Researcher: The surface this antibody Fv covers is mostly a loop with acidic residues and prolines, plus the helices on either side. It belongs to a helix-turn-helix type 11 domain-containing protein from Chloroflexota.

The target sequence is: MGRRPSQGRLDKYEEIIPEHPDTIRPSQIAQFLQVSRSTVQRDLPALEEQGTLLIEDNRGLLSLFRRRG

The starting Fv is: VH: QVQLVQSGAEVKKPGASVKVSCKASGYTSTGPLMNWVRQAPGQGLEWIGWIHRGVDLTKYNEKFKGRVTMTRDTSISTAYMELSRLRSDDTAVYYCATIVRTGPERHSYWGQGTLVTVSS VL: DIQMTQSPSSLSASVGDRVTITCKASQNVYEYLAWFQQKPGKAPKALIYSASSLLSGVPSRFSGSGSGTDFTLTISSLQPEDFATYYCQQRPGGTRTFGQGTKLEIK

Predicted starting complex, target first:
């Protein structure tokens, strides 16, 4: 059972992840947030749970899919 | 409210360089990408490139690759676009622009434009 | 390079008219097409992203449709403040290309 990431960190993902079709590497996100790459990967489910829809391409690059209200 | 304030007009000779600044104020956050777009007198819009707000990630229009450099200084919320080896056909108004995301909302913000005149 | 061709290059219309502007891409751009408005002497602003999604504060008389290579911007009932130049822009692959613009003038 993993620890839920802080809301402050979750909010920063939406600040830095560009909208599809523009992409960003998980390692670049990790650098910006000053966390490990594995922490970024563990945060992704929490982002999706709160309604932040993400697209991961076949190279593992991330983009924000349009938010649904 | 986000406001994008650009540096003042510039007059340059062919072969020179110009560096235009774009300061975000009035709000603590811009969107993830700062775009640069230019418009020659009486002409349409031309995309130059974008720079990411926080990581070393840029994308340039191939037309300008090798002549354009985009940088930022996050401590003063300012993005920069530098264009080198200027020619007369680089005369244009240069804009910075971003889309700020607030929940499901998207808001378009553009700087006021910076006229760069390249003449001999 | 993906080229974007707008039609018409200019048109005249009256307040209350329904106006349709088209944009054709030289290659498939999926839904990654934006529309911009620029009034004389002013910076542009985005109206629509992802072919059909309105930016905040954009009046509902504006709508966008299309996917692939053929896109349409529609103004359902033209207002005096809508006289402007309109640009489409493709976004796939992280690069961006504007169409040449469509100038909408008062009749």

Modeller: All structures and mutation effects here are inferred by computation, not measured. Numbering is sequential along each chain. Binder residues carry VH or VL, and the rest are the target's. Each candidate is compared with the parent, the best design so far.

Researcher: VH His52, in CDR-H2, hydrogen-bonds to the Ile16 backbone and packs against Ile16 and Ile24. Would VH H52F hurt binding?

Modeller: Yes, it's predicted to hurt. The candidate has no reliable pose, but phenylalanine lacks the ring nitrogens for that hydrogen bond, which may be the cost.

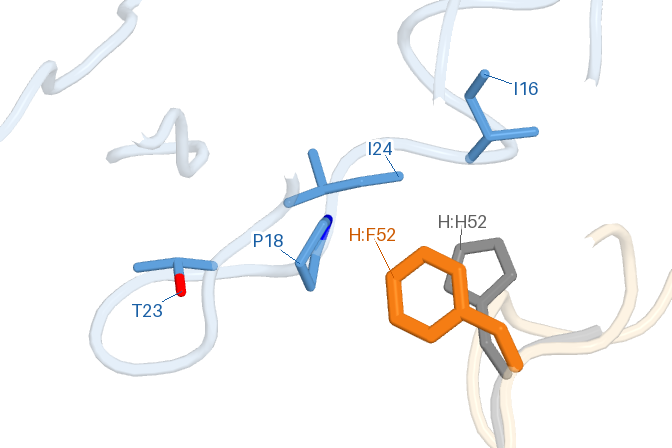
VH H52F near Ile16, Pro18, Thr23 and Ile24, with the old side chain gray, the new one orange and target residues blue. Each close-up shows one of several predicted models, with close polar atoms joined by dashes; a bond that most other predictions lack is treated as absent in the text.

Researcher: In the same loop, VH Val55 rests against Gln28 and Phe32. Tell me what VH V55L does to affinity.

Modeller: It lowers predicted affinity, and the binder's placement becomes uncertain. Leucine is also hydrophobic but reaches further, perhaps too far for this helix face.

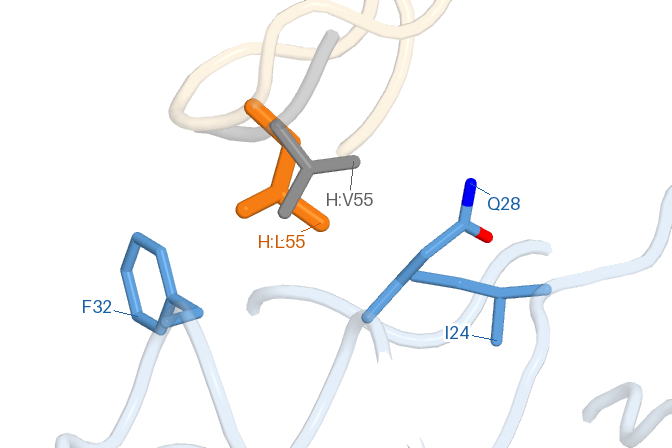
VH V55L with Ile24, Gln28 and Phe32.

Researcher: How does VH V55H, at that same contact, affect recognition?

Modeller: Predicted recognition suffers. No dependable pose emerges, so I can only infer that a larger, polar ring suits the spot beside Phe32 less well than valine.

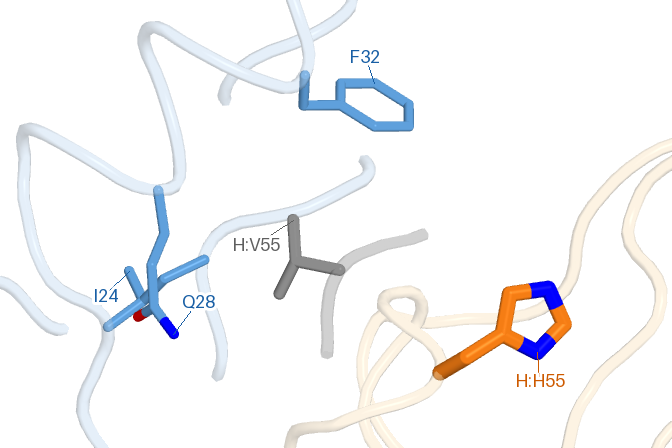
VH V55H laid onto the parent's pose, with Ile24, Gln28 and Phe32.

Researcher: VL Gly94, in CDR-L3, just grazes Asp22. Your verdict on VL G94I: tighter, looser or the same?

Modeller: Looser, by prediction, with the docking unresolved. Isoleucine may crowd the charged Asp22, or the loop may need glycine's flexibility.

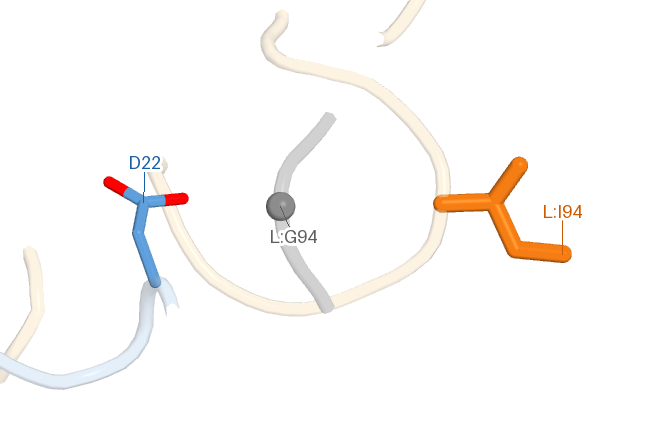
VL G94I laid onto the parent's pose, with Asp22.

Researcher: How does VL G94W together with VH D56T rank? Besides the glycine by Asp22, that replaces CDR-H2's VH Asp56, which brushes Gln28.

Modeller: Below the parent in predicted binding, and without a trustworthy pose. Bulk at VL 94 could again be the trouble, but the two mutations can't be separated.

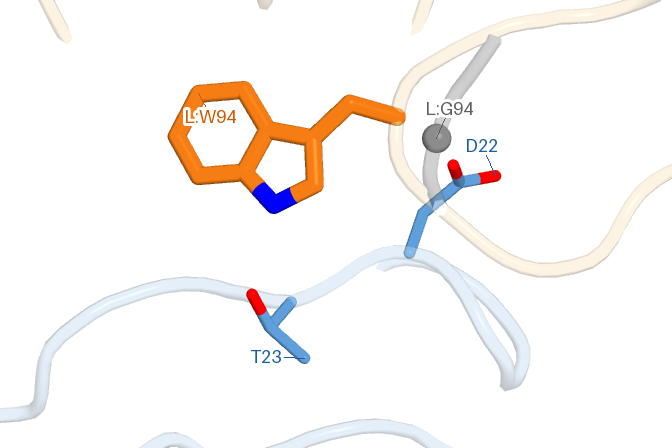
VL G94W laid onto the parent's pose, with Asp22 and Thr23.

Researcher: Does VH D56Y alone, at that light contact with Gln28, make the binder less effective?

Modeller: Yes, it's expected to be less effective. The pose is too uncertain to show why. Aspartate might help shape CDR-H2 in a way that neither tyrosine nor threonine does.

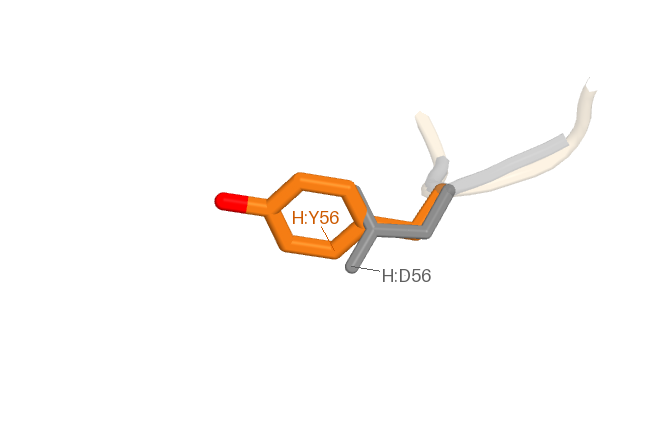
VH D56Y, with no target residue close enough to draw.

Researcher: The framework residue VL Tyr49 lies against Arg66. Would VL Y49N hurt binding?

Modeller: No, it should actually help, according to the prediction. The smaller asparagine makes no lasting target contact, and VH Arg106 now sits near Arg66, a pairing of like charges. These contacts don't explain the gain, though they suggest the tyrosine's packing is dispensable. The parent now carries VL Y49N.

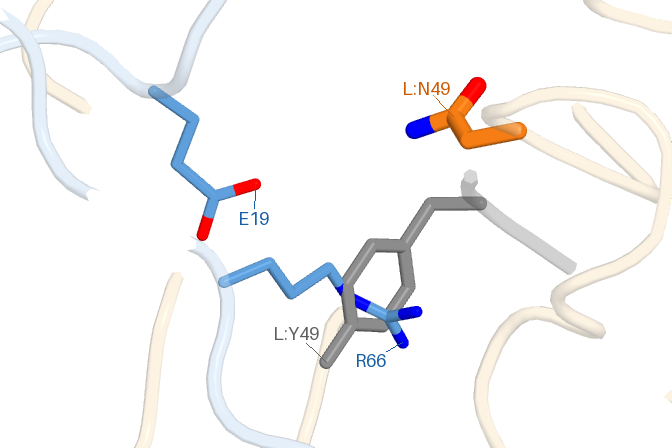
VL Y49N with Glu19 and Arg66.

Researcher: In CDR-H2 of this parent, VH Trp50 skims Asp22, and VH Val55 touches Ile24 as well as Gln28 and Phe32. What do VH W50Y and VH V55F together do to affinity?

Modeller: They lower predicted affinity sharply, leaving no credible pose. Phenylalanine may be too big at VH 55, as leucine and histidine seem to be, but losing the tryptophan could matter too.

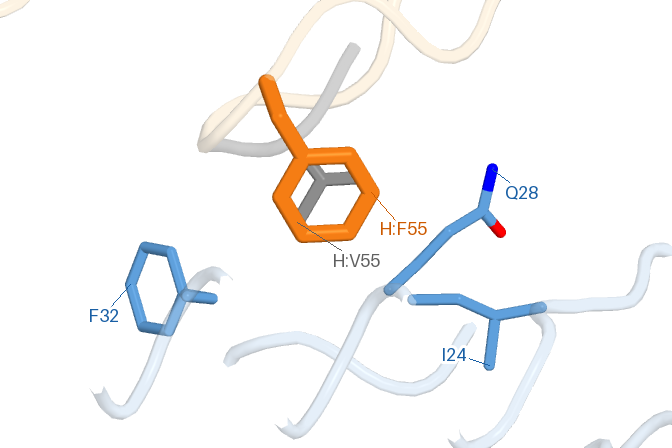
VH V55F with Ile24, Gln28 and Phe32.

Researcher: Help me understand how VH V55S, against those same three residues, affects recognition.

Modeller: Modelled recognition suffers badly, and the binder finds no settled position. Serine is small and polar, so it probably covers Ile24 and Phe32 poorly. Taken together, the variants suggest this site wants both valine's compact shape and its hydrophobicity.

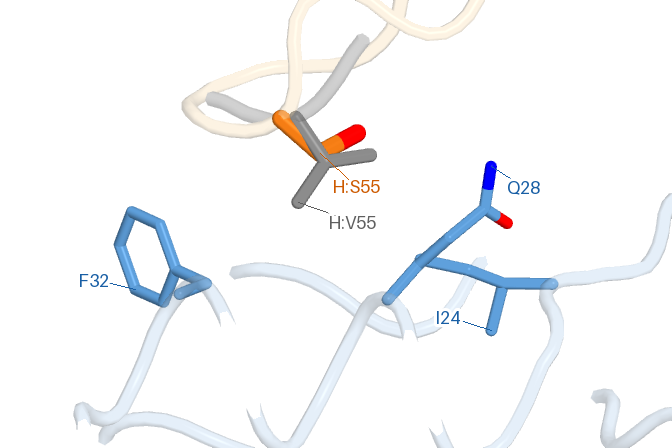
VH V55S with Ile24, Gln28 and Phe32.

Researcher: Neither VH Ile99 in CDR-H3 nor VL Ser50 in CDR-L2 keeps a contact with the target. With VH I99L and VL S50N, is binding tighter, looser or the same?

Modeller: Tighter, as modelled. VH Leu99 still makes no steady contact, while VL Asn50 just reaches His20. So faint a touch explains little, and neither mutation can take the credit alone. Both pass into the parent.

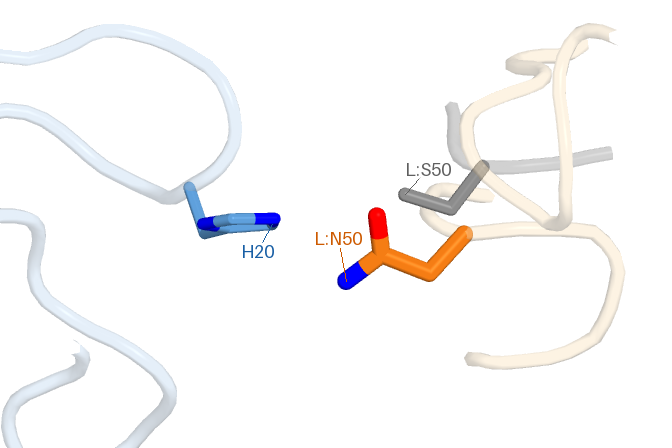
VL S50N with His20.

Researcher: VH Gly31, in CDR-H1, has no regular target contact either. Where does VH G31S rank?

Modeller: Below the parent in the predictions. Serine adds no contact, so any cause is likely indirect. Glycine may allow a backbone turn that positions VH Pro32 against Ile16, Ile17 and Pro18.

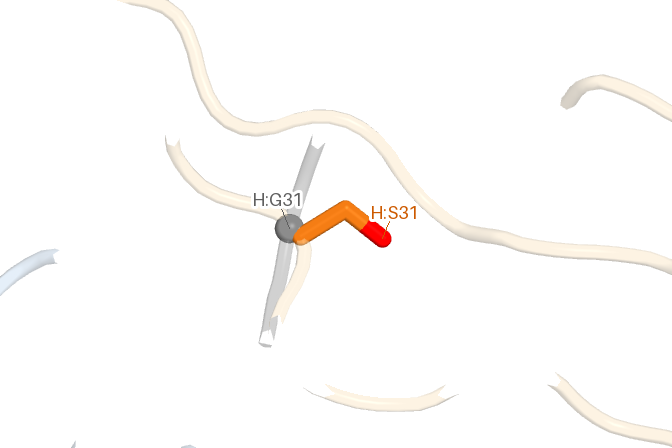
VH G31S, with no target residue within drawing range.

Researcher: Back to VH His52, with its hydrogen bond to Ile16 and its packing on Ile16 and Ile24. Does VH H52N make the binder less effective?

Modeller: Yes, computed binding is weaker. Asparagine keeps the hydrogen bond and the Ile16 packing but loses Ile24. VH Val55 also loses Gln28, although VH Arg53 gains packing and a salt bridge with Glu15. Since phenylalanine offers only a ring and asparagine only polarity, I infer that histidine suits the site by supplying both.

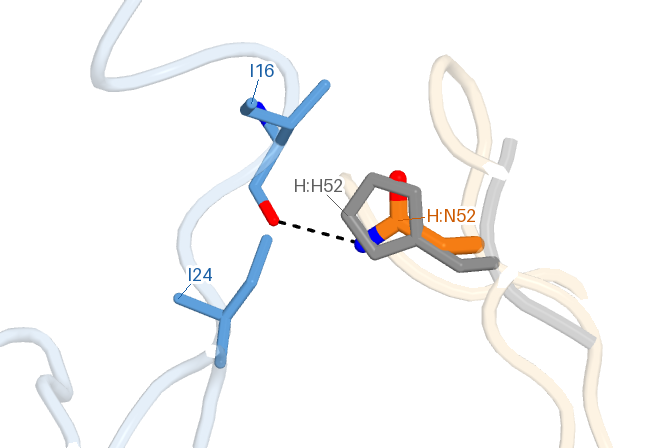
VH H52N with Ile16 and Ile24.

Researcher: In the parent, CDR-H2's VH Arg53 only brushes Glu15. VH Arg101, in CDR-H3, hydrogen-bonds to the backbones of Glu14 and Ile17, packs against Glu19 and Leu64, and forms a salt bridge with Glu19. Would VH R53N with VH R101E hurt?

Modeller: Yes, they're predicted to hurt a great deal. The pose shifts, and VH Asn53 holds no contact. VH Glu101 packs and forms a salt bridge with Arg67, but it lacks the backbone hydrogen bonds and sits near the like-charged Glu19. Charge reversal beside an acidic patch is a plausible cause, though neither mutation is tested alone.

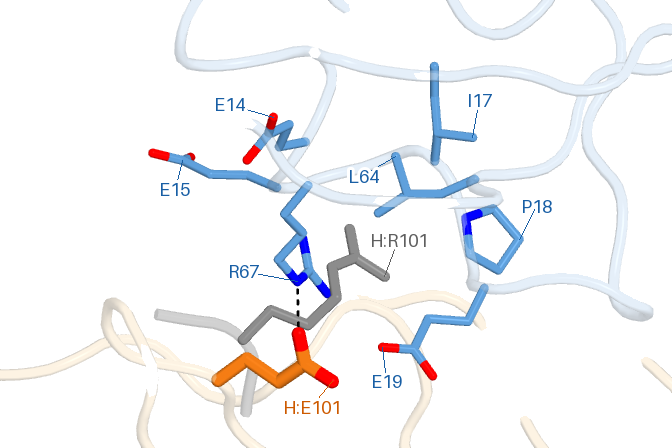
VH R101E with Glu14, Glu15, Ile17, Pro18, Glu19, Leu64 and Arg67.

Researcher: VL Pro92, in CDR-L3, lightly touches Pro21. What does VL P92A do to affinity?

Modeller: It raises predicted affinity. Alanine touches Pro21 just as lightly, but the neighbouring VL Arg91 gains a hydrogen bond to the His20 backbone and a salt bridge with Asp22. Removing proline's backbone constraint probably lets that arginine settle against the target loop. VL P92A joins the parent.

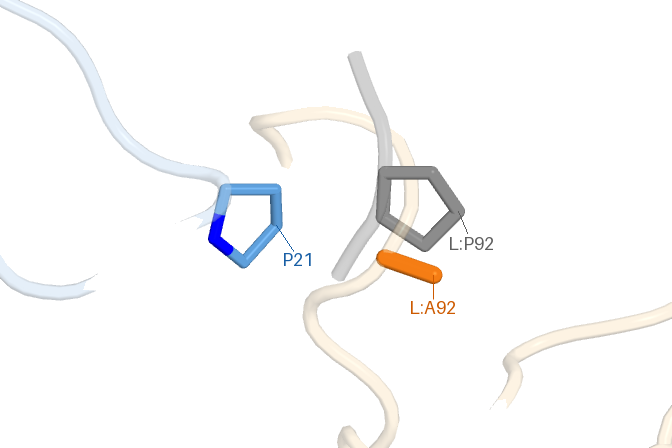
VL P92A with Pro21.

Researcher: VL Arg96, also in CDR-L3, forms a salt bridge with Asp22. What is the effect of VL R96Q on recognition?

Modeller: Recognition is predicted to suffer greatly. Neutral glutamine hardly reaches Asp22, and VL Arg91 loses its bonds to both His20 and Asp22. New salt bridges from VH Lys59 to Asp22 and from VH Arg101 to Glu19 apparently don't compensate. VL Arg96 seems to anchor Asp22 and help hold its own loop in place.

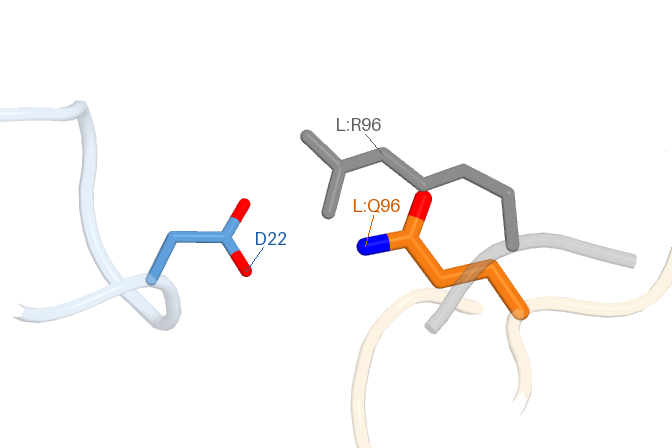
VL R96Q with Asp22.

Researcher: Which design comes out best overall?

Modeller: The one with VH I99L and VL Y49N, S50N and P92A. Its predicted binding is far better than that of the starting Fv, and its interface is modelled with confidence.

Its sequence is: VH: QVQLVQSGAEVKKPGASVKVSCKASGYTSTGPLMNWVRQAPGQGLEWIGWIHRGVDLTKYNEKFKGRVTMTRDTSISTAYMELSRLRSDDTAVYYCATLVRTGPERHSYWGQGTLVTVSS VL: DIQMTQSPSSLSASVGDRVTITCKASQNVYEYLAWFQQKPGKAPKALINNASSLLSGVPSRFSGSGSGTDFTLTISSLQPEDFATYYCQQRAGGTRTFGQGTKLEIK

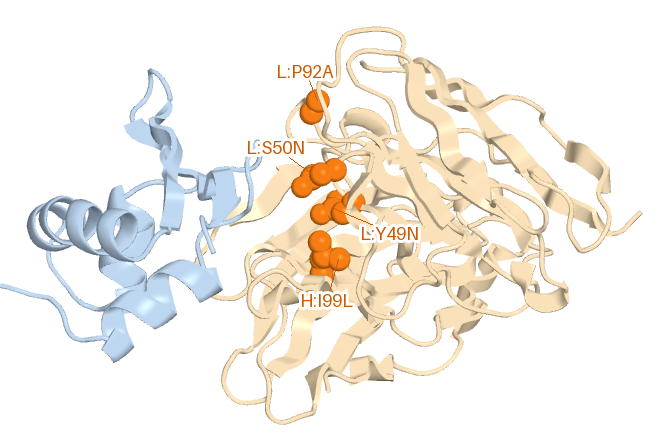
The final complex, with the target pale blue, the binder pale orange and the side chains that differ from the start as orange spheres.

Researcher: So what does this target want from a binder?

Modeller: The predictions favor positive side chains facing its acidic residues. VL Arg96 pairs with Asp22, VL Arg91 with Glu19 and Asp22, VH Arg106 with Glu19, and VH Arg53 with Glu15. The target's backbone also takes hydrogen bonds from VH Arg101, VH His52 and VL Arg91.

Around these, they favor closely fitted packing: a polar ring at VH 52 against Ile16 and Ile24, and a compact hydrophobe at VH 55 against Gln28 and Phe32. VH Pro32, VH Leu33 and VL Tyr32 cover the loop's prolines, though these positions are untested.

The predicted gains come from positions with little contact, or a dispensable one, such as alanine at VL 92 and asparagine at VL 49. The predictions argue against removing positive charge near Glu19 and Asp22, making VH 55 larger or polar, putting tyrosine at VH 56, and replacing the glycines at VH 31 and VL 94.